The target was a bacterial oxygen-insensitive NADPH nitroreductase.

Target sequence: MNFSTLIEQRYSIREFQKNQPVEQDVLERILNAGRMAPSAKNLQPWKFKLVSSPDLLDAICSSYPADWLRSAPHILIVTGCRDQAWVRRQDSYNSLETDLAIAMDHMILAASYEGIATCWIAAFDPAILYPALELGSGEDVFAITPLGYAAPGAKGRPKSRKPLAEVAEFL

Starting minibinder sequence: GLSALEELMALFERTKADPNFSFDKADPNDPRVLEVQRRYAALPVEDRVAFAKFVAKRGGGEGLFPSHD

This is the structural model for those sequences.
Amino acid sequence: MNFSTLIEQRYSIREFQKNQPVEQDVLERILNAGRMAPSAKNLQPWKFKLVSSPDLLDAICSSYPADWLRSAPHILIVTGCRDQAWVRRQDSYNSLETDLAIAMDHMILAASYEGIATCWIAAFDPAILYPALELGSGEDVFAITPLGYAAPGAKGRPKSRKPLAEVAEFL
Amino acid sequence: GLSALEELMALFERTKADPNFSFDKADPNDPRVLEVQRRYAALPVEDRVAFAKFVAKRGGGEGLFPSHD
């Protein structure tokens, strides 16, 4: 598979095969893709939580109002700690969310490569989600995604992207 | 009267019932979307859980609580 095909086939999928767990070696390759992501000063300020237990999945799904999320056999959670990330001294820019986004997108592309569907969710309710996860001091949830085989007939929404000329300049 | 949760559920249903409106297609800054989100954020956590379950069964949650496309 070439890279152009990979990025074209990756869709946000919102219906999964609940009774078809993803194979452990596939899950590990997905997580390893995130582990291999670059980070500022190579500080790697991330943690990847691969959730499969039914009770924890139910608690997590309460934080986001969509029954389709409950159809997934796994949820991948990306967290990080701001005090573990690089800070640009000149203006105090903190690279946490940048580093976490790179790692998460590596894992999403790896999932697509393996034939595993995802849907990036940031709009969870932290007041519901955080107690369910028993997070450490200073640990924040950056984003979550279901992981699973797409349900038969499940389709991503048609991609609508601005023309290249609108978002890119050659200077 | 109605509790804040019950008022919000009623508002959601009234807004969703408008044939010319869809939470899922609305501008994220649409006043109806913003008002539901504001009231949701003001609820106690247990009521937020209840509202989330209510929305999940009825559709329209993607416009209120988007995911990435």
């Amino acid at each position: 598979m070439n890279f152009s095909t990979l990025i074209e086939q990756r869709y946000s999928i919102r219906e999964f095969q609940k009774n078809q767990p993803v194979e452990q070696d596939v899950l590990e390759r997905i997580l390893n893709a995130g582990r291999m992501a670059p980070s500022a000063k190579n500080l790697q300020p991330w943690k990847f939580k691969l959730v499969s237990s039914p009770d924890l999945l139910d608690a997590i799904c309460s934080s986001y109002p969509a029954d389709w999320l409950r159809s997934a056999p796994h949820i991948l959670i990306v967290t990080g700690c701001r005090d573990q990330a690089w800070v640009r001294r000149q203006d105090s820019y903190n690279s946490l969310e940048t580093d976490l986004a790179i790692a998460m997108d590596h894992m999403i592309l790896a999932a697509s490569y393996e034939g595993i569907a995802t849907c990036w969710i940031a709009a969870f309710d932290p007041a519901i989600l955080y107690p369910a996860l028993e997070l450490g001091s200073g640990e924040d949830v950056f984003a979550i995604t279901p992981l699973g085989y797409a349900a038969p007939g499940a389709k991503g929404r048609p991609k609508s992207r601005k023309p290249l000329a609108e978002v890119a300049e050659f200077l | 009267g109605l509790s804040a949760l019950e008022e919000l559920m009623a508002l959601f249903e009234r807004t969703k019932a408008d044939p010319n409106f869809s939470f899922d297609k609305a501008d994220p800054n649409d006043p109806r979307v913003l008002e539901v989100q504001r009231r949701y954020a003001a609820l106690p956590v247990e009521d937020r859980v209840a509202f989330a379950k209510f929305v999940a069964k009825r559709g329209g949650g993607e416009g209120l609580f988007p995911s990435h496309d």

All structures and outcomes described here were computed from models of the binding interface, not measured.

The first variant was Tyr40Arg, in the binder's second helix, where the tyrosine lay against the target's Asp125 and hydrogen-bonded to it. The predicted effect was negative, and the starting design remained the current lead. The model could not place the variant reliably, so there were no new contacts to interpret. Offering a positive charge to the aspartate was apparently no substitute for tyrosine.

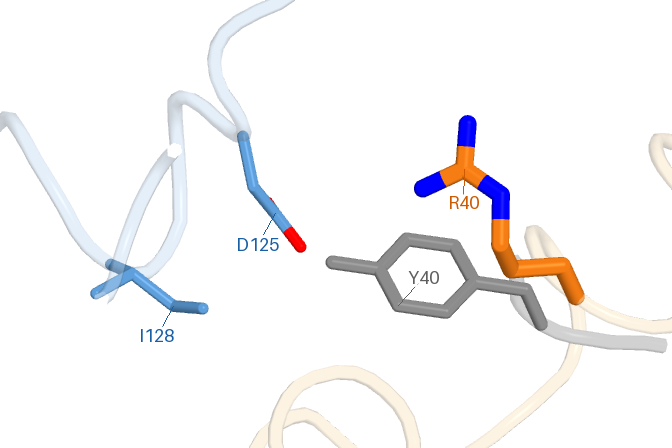
Tyr40Arg near the target's Asp125 and Ile128, with the old side chain in gray, the new one in orange and target residues in blue. These views use one predicted model apiece and draw its polar contacts as dashes; the text follows the consensus of the predictions, so the two can differ.

Tyr40Asp replaced the same ring with a short, acidic side chain. This variant was also predicted to bind worse, again without a dependable placement. Aspartate may have been too short to fill the space, and its charge could have repelled the target's Asp125.

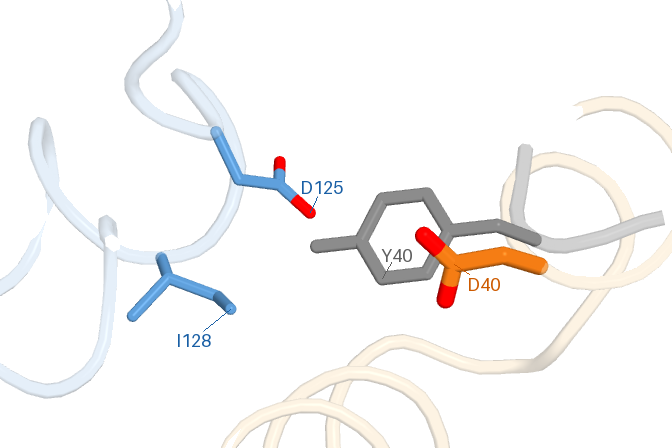
Tyr40Asp beside the target's Asp125 and Ile128.

Val49Ser, Glu62Met and Pro66Val came together. Val49, in the binder's third helix, touched the target's Ile128. In the binder's tail loop, Glu62 formed salt bridges with target Arg14 and Arg157 and a hydrogen bond with target Tyr64, while Pro66 rested on target Ala123. By the model, this variant was far less likely to bind, and its position was uncertain. Losing both charge pairing and nonpolar contact was a plausible cause, but no single mutation could be blamed.

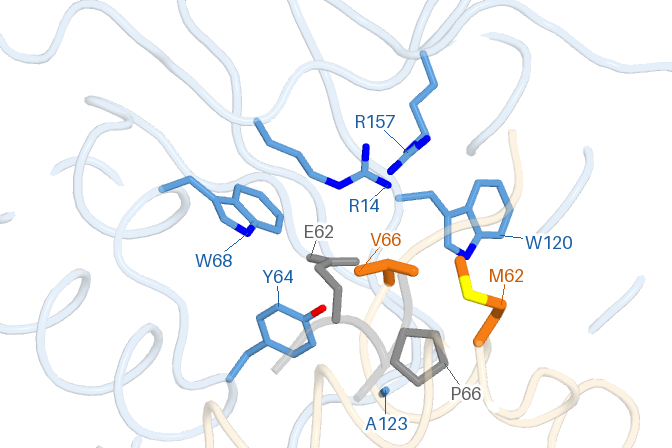
Pro66Val and Glu62Met among target residues including Arg14, Ala123 and Arg157.

Ala56Gln lengthened a small third-helix residue that sat against the target's Pro65 and Ala66. The mutation was expected to hurt. Glutamine kept the Ala66 contact and hydrogen-bonded to target Asp67, but left Pro65, and the binder's Glu62 lost its salt bridge to target Arg14. The new hydrogen bond probably did not repay those losses.

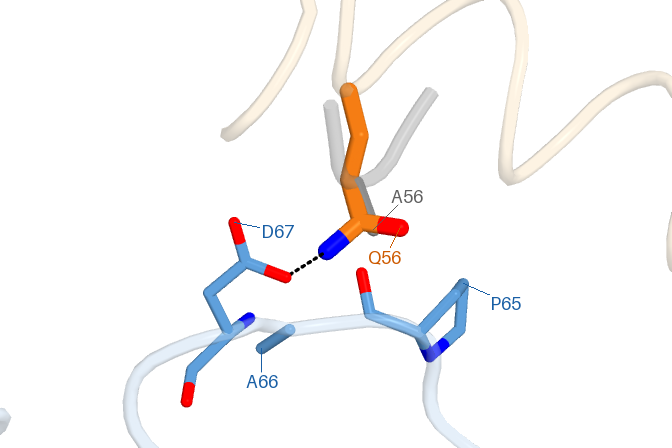
Ala56Gln next to the target's Pro65, Ala66 and Asp67.

Gly61Ala added a methyl group at a binder loop position with no consistent target contact. Predicted binding was essentially unchanged, and the mutation was not kept. The alanine only grazed the target's Pro65, presumably too lightly to matter.

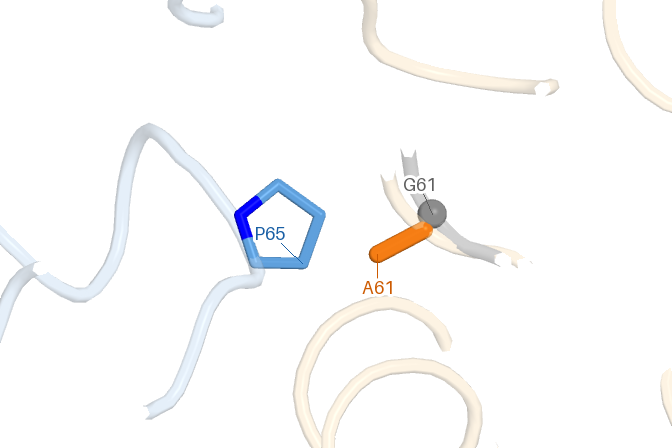
Gly61Ala and the target's Pro65.

The next variant combined Tyr40Lys, at the binder's contact with target Asp125, with Phe65Leu and His68Trp in the tail. Phe65 lay against target Tyr64 and Pro65, while His68 lay against target Trp120 and made backbone hydrogen bonds to it, Ser12 and Arg14. The combination was predicted to bind worse. Both tail replacements preserved their contacts, and the tryptophan also reached target Ala122. However, the lysine found no lasting partner, binder Ala56 lost its contacts, and binder Glu62 separated from target Arg14. The damage may therefore have arisen away from the two replaced tail residues.

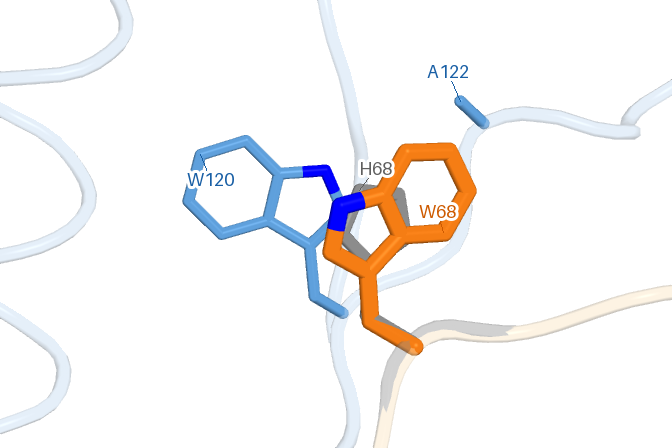
His68Trp with the target's Trp120 and Ala122.

Ala52Leu enlarged a third-helix residue that touched the target's Pro65. The predicted effect was strongly positive, and this variant became the current lead. Leucine kept that contact and extended to target Ser63, while the binder's Ser67 gained a backbone hydrogen bond to target Tyr64. The larger nonpolar side chain likely filled space that alanine had left empty, burying more surface without adding a polar group in need of a partner.

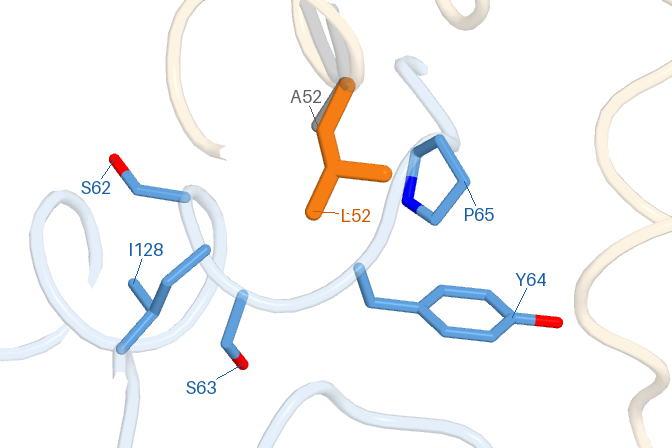
Ala52Leu amid the target's Ser62, Ser63, Tyr64, Pro65 and Ile128.

With Leu52 carried forward in the binder, Phe65Trp enlarged the ring lying on the target's Tyr64 and Pro65. This variant was about as likely to bind, by the model, and was not adopted. Tryptophan additionally reached target Ala123, but the binder's Pro66 lost contact with that same residue, suggesting an even trade.

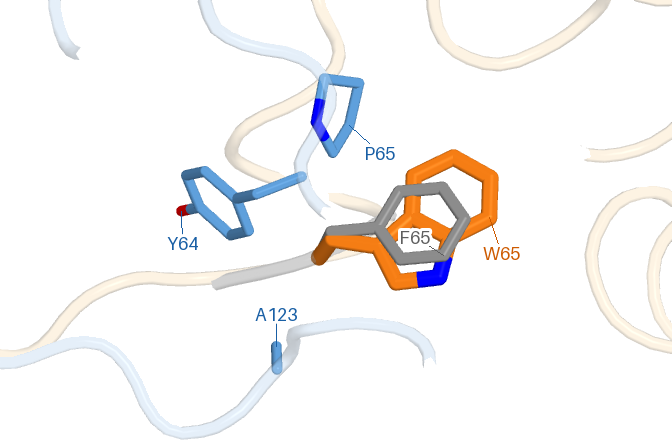
Phe65Trp alongside the target's Tyr64, Pro65 and Ala123.

Tyr40Lys was then tried alone, removing the ring and hydroxyl that met the target's Asp125. It was predicted to bind far worse than the current lead. Lysine did form a salt bridge with Asp125, and binder Pro66 gained a backbone hydrogen bond to target Tyr64. But binder Glu62 lost its bridges to target Arg14 and Arg157, and binder Phe65 no longer nestled against Tyr64. An attractive local charge pair seemed to come at the expense of the wider fit.

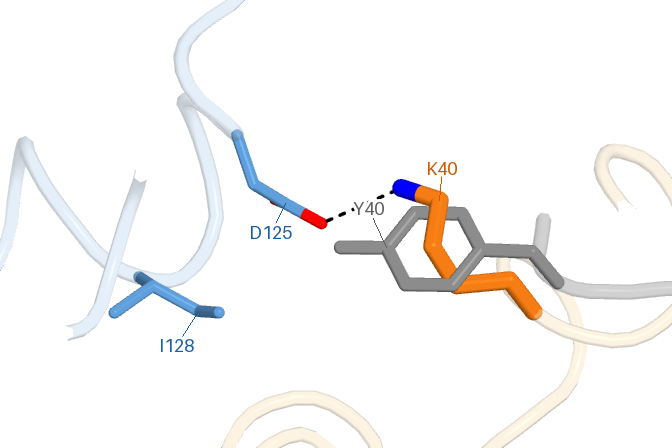
Tyr40Lys near the target's Asp125 and Ile128.

Pro66Tyr put a large aromatic residue in place of the tail proline that touched the target's Ala123. The mutation was expected to hurt considerably. Tyrosine made a backbone hydrogen bond to target Tyr64, but the Ala123 contact disappeared, as did the bridge from binder Glu62 to target Arg14. Proline restricts backbone motion and may have held the tail in a useful shape.

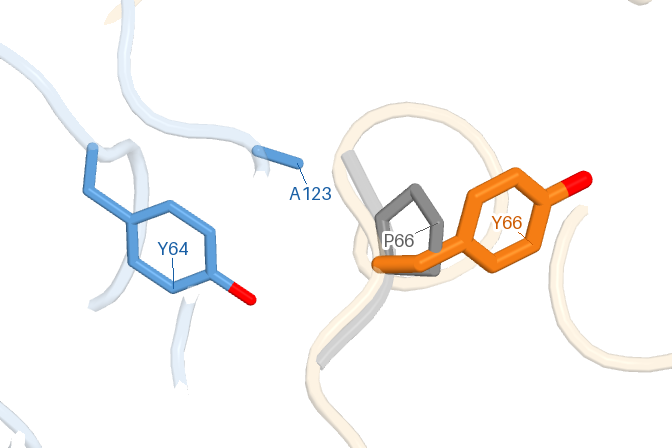
Pro66Tyr with the target's Tyr64 and Ala123.

Asp69Ala removed the acidic side chain at the binder's tip, which paired with the target's Arg14 and Arg157. The predicted effect was negative. Alanine merely brushed target Arg10, Ser12, Arg14 and Arg161, and a new backbone hydrogen bond from binder Pro66 to target Tyr64 did not compensate. Such an arginine-rich patch probably favored a negatively charged partner.

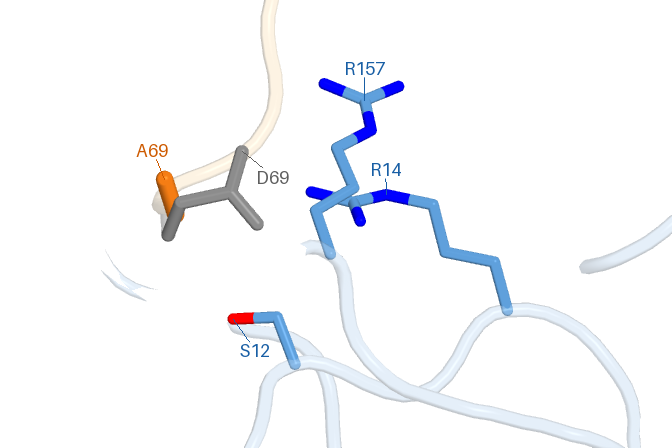
Asp69Ala beside the target's Ser12, Arg14 and Arg157.

Tyr40Phe removed only the hydroxyl from the tyrosine that hydrogen-bonded to the target's Asp125. By the model, binding became less likely. The ring still touched Asp125, but the hydrogen bond was gone, along with contacts from binder Val45 to target Ala127 and binder Pro66 to target Ala123. This close comparison suggested that the hydroxyl itself helped seat the binder.

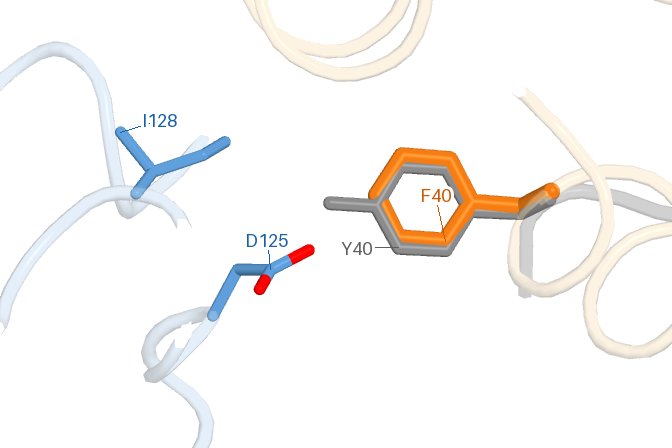
Tyr40Phe next to the target's Asp125 and Ile128.

Tyr40Phe returned with Gly61Asp and Ser67Val. In the current lead, Tyr40 engaged target Asp125, Gly61 skimmed target Pro65, and Ser67 hydrogen-bonded to target Arg14 and Tyr64. This variant was predicted to bind worse. The phenylalanine scarcely reached Asp125 and the new aspartate had no regular partner, while valine settled against target Trp68 and Cys119. Binder Asp69 gained a hydrogen bond to target Ser12, and binder His68 lost its bond to target Arg14. The missing tyrosine hydroxyl could have explained the result, leaving the other mutations' effects unresolved.

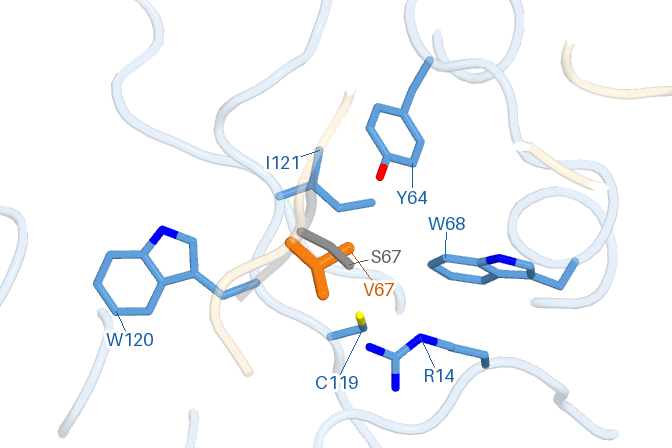
Ser67Val among target residues including Arg14, Tyr64, Trp68 and Cys119.

Val49Gln, Glu62Lys and Phe65Trp altered the binder's contacts with target Ile128, the Arg14 and Arg157 pair, and the Tyr64 and Pro65 patch, respectively. The predicted effect was strongly negative. Glutamine still touched Ile128 and tryptophan again reached target Ala123, but lysine gave up the salt bridges and put a positive charge close to Arg157. Binder Ser67 also lost its backbone bond to target Tyr64. Charge reversal was the likeliest cause, although it was not tested alone.

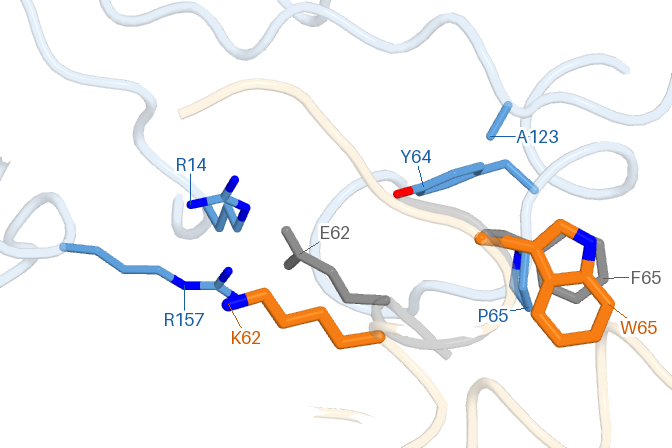
Phe65Trp and Glu62Lys with the target's Arg14, Tyr64, Pro65, Ala123 and Arg157.

Ala56Phe placed a ring where the binder's alanine met the target's Pro65 and Ala66. The predicted effect was roughly neutral, so the current lead stood. Phenylalanine added contact with target Tyr64, binder Lys53 reached Pro65, and binder Glu62 and Ser67 reached target Trp68. Meanwhile, the binder's Leu52, Val55 and Phe65 each surrendered some packing. The extra bulk appeared to redistribute contact without improving the fit.

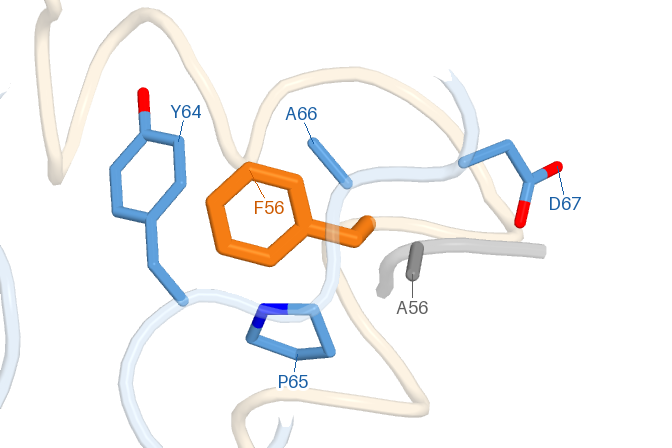
Ala56Phe beside the target's Tyr64, Pro65, Ala66 and Asp67.

Another variant joined Leu52Phe, Lys57Leu and Glu62Ala. The binder's Leu52 sat against target Ser63 and Pro65, Lys57 lightly touched target Asp67, and Glu62 paired with target Arg14 and Arg157. Together, the mutations were expected to hurt badly. Phenylalanine spread onto target Tyr64, Asp125 and Ile128, but neither of the other new residues held a contact, and binder Pro66 left target Ala123. Broader packing probably could not offset the lost salt bridges, though the larger ring might also have fitted poorly.

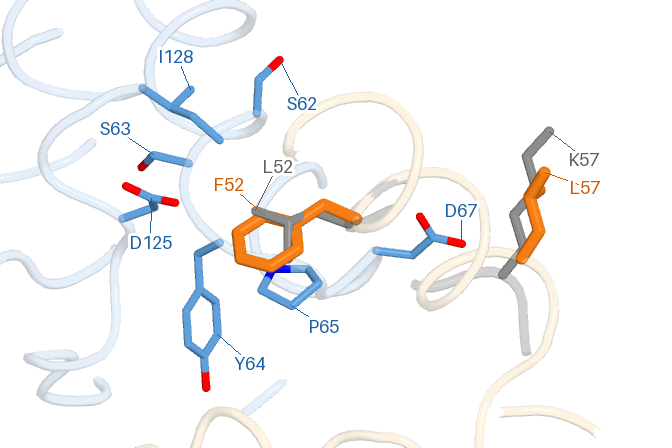
Leu52Phe and Lys57Leu near target residues including Ser63, Pro65, Asp67 and Ile128.

Arg58Asn, Ser67Val and His68Phe were introduced together. Arg58, in the binder's third helix, had no persistent target contact. Binder Ser67 hydrogen-bonded to target Arg14 and Tyr64, and binder His68 lay on target Trp120. This variant was predicted to bind better and became the current lead, keeping all three mutations. Valine exchanged the serine's hydrogen bonds for contact with target Trp68 and Cys119. Phenylalanine covered target Trp120 and Ala122, keeping backbone bonds to target Ser12 and Trp120 but not Arg14. Asparagine stayed unengaged, and binder Pro66 lost contact with target Ala123. Better nonpolar packing in the tail was a reasonable explanation, but no individual mutation could take the credit.

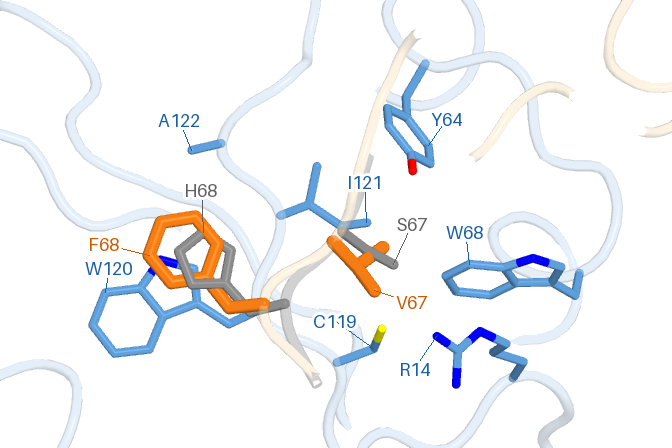
Ser67Val and His68Phe amid target residues including Trp68, Cys119, Trp120 and Ala122.

On that background, Tyr40Phe, Glu62Gln and Phe65Lys removed the hydroxyl facing target Asp125, the charge facing target Arg14 and Arg157, and the ring lying on target Tyr64 and Pro65. By the model, the variant was much less likely to bind. No trustworthy arrangement emerged, so contacts could not explain the result, though weakening several anchors at once may have been too much.

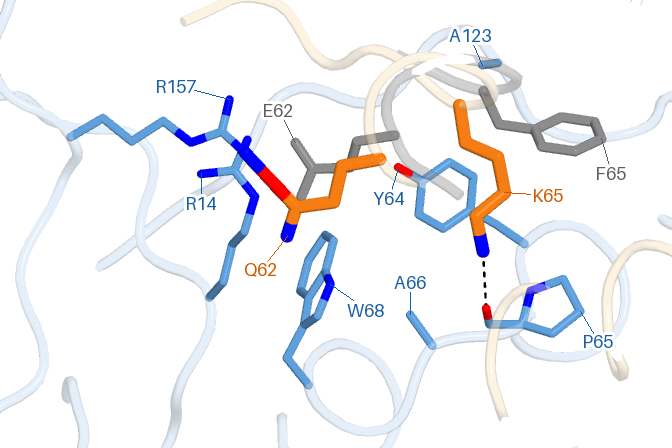
Phe65Lys and Glu62Gln with target residues including Arg14, Tyr64, Pro65 and Arg157.

The best design overall carried Ala52Leu, Arg58Asn, Ser67Val and His68Phe. It was predicted to bind far better than the starting design, with a confidently modelled interface.

Final minibinder sequence: GLSALEELMALFERTKADPNFSFDKADPNDPRVLEVQRRYAALPVEDRVAFLKFVAKNGGGEGLFPVFD

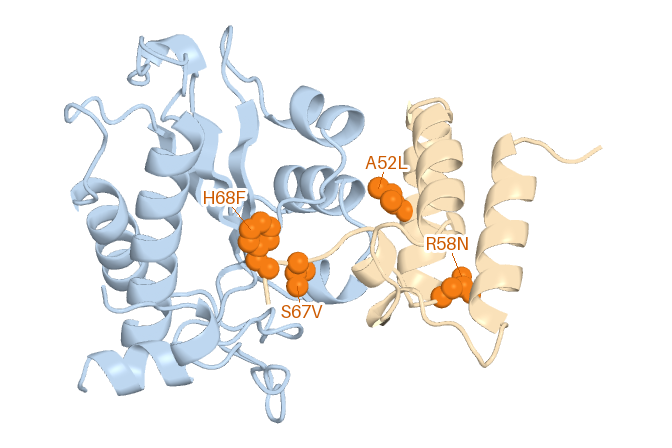
The whole final complex, with the target in pale blue, the binder in pale orange and side chains that differ from the start as orange spheres.

For this target, the predictions favored a binder with nonpolar side chains around the target's Pro65 and well-matched polar groups elsewhere. Leucine at binder position 52 gave the clearest single gain, joining the binder's Val55, Ala56 and Phe65 around that proline. Larger rings at positions 56 and 65 were tolerated but brought no advantage. Nearby, binder Val45 and Val49 covered target Ala127 and Ile128, while binder Tyr40 and Arg48 held target Asp125. Tyrosine was preferred to every replacement tried at position 40, probably because it supplied both a ring and a hydroxyl.

In the binder's tail, the predictions favored acidic residues at positions 62 and 69, facing target Arg14 and Arg157, and proline at 66. They also favored a combination that included valine at 67, against target Trp68 and Cys119, and phenylalanine at 68, against target Trp120 and Ala122. They argued against removing or reversing the tail's negative charges, putting glutamine at 56, and accepting a new local contact that cost the binder's Glu62 its salt bridge to the target's Arg14.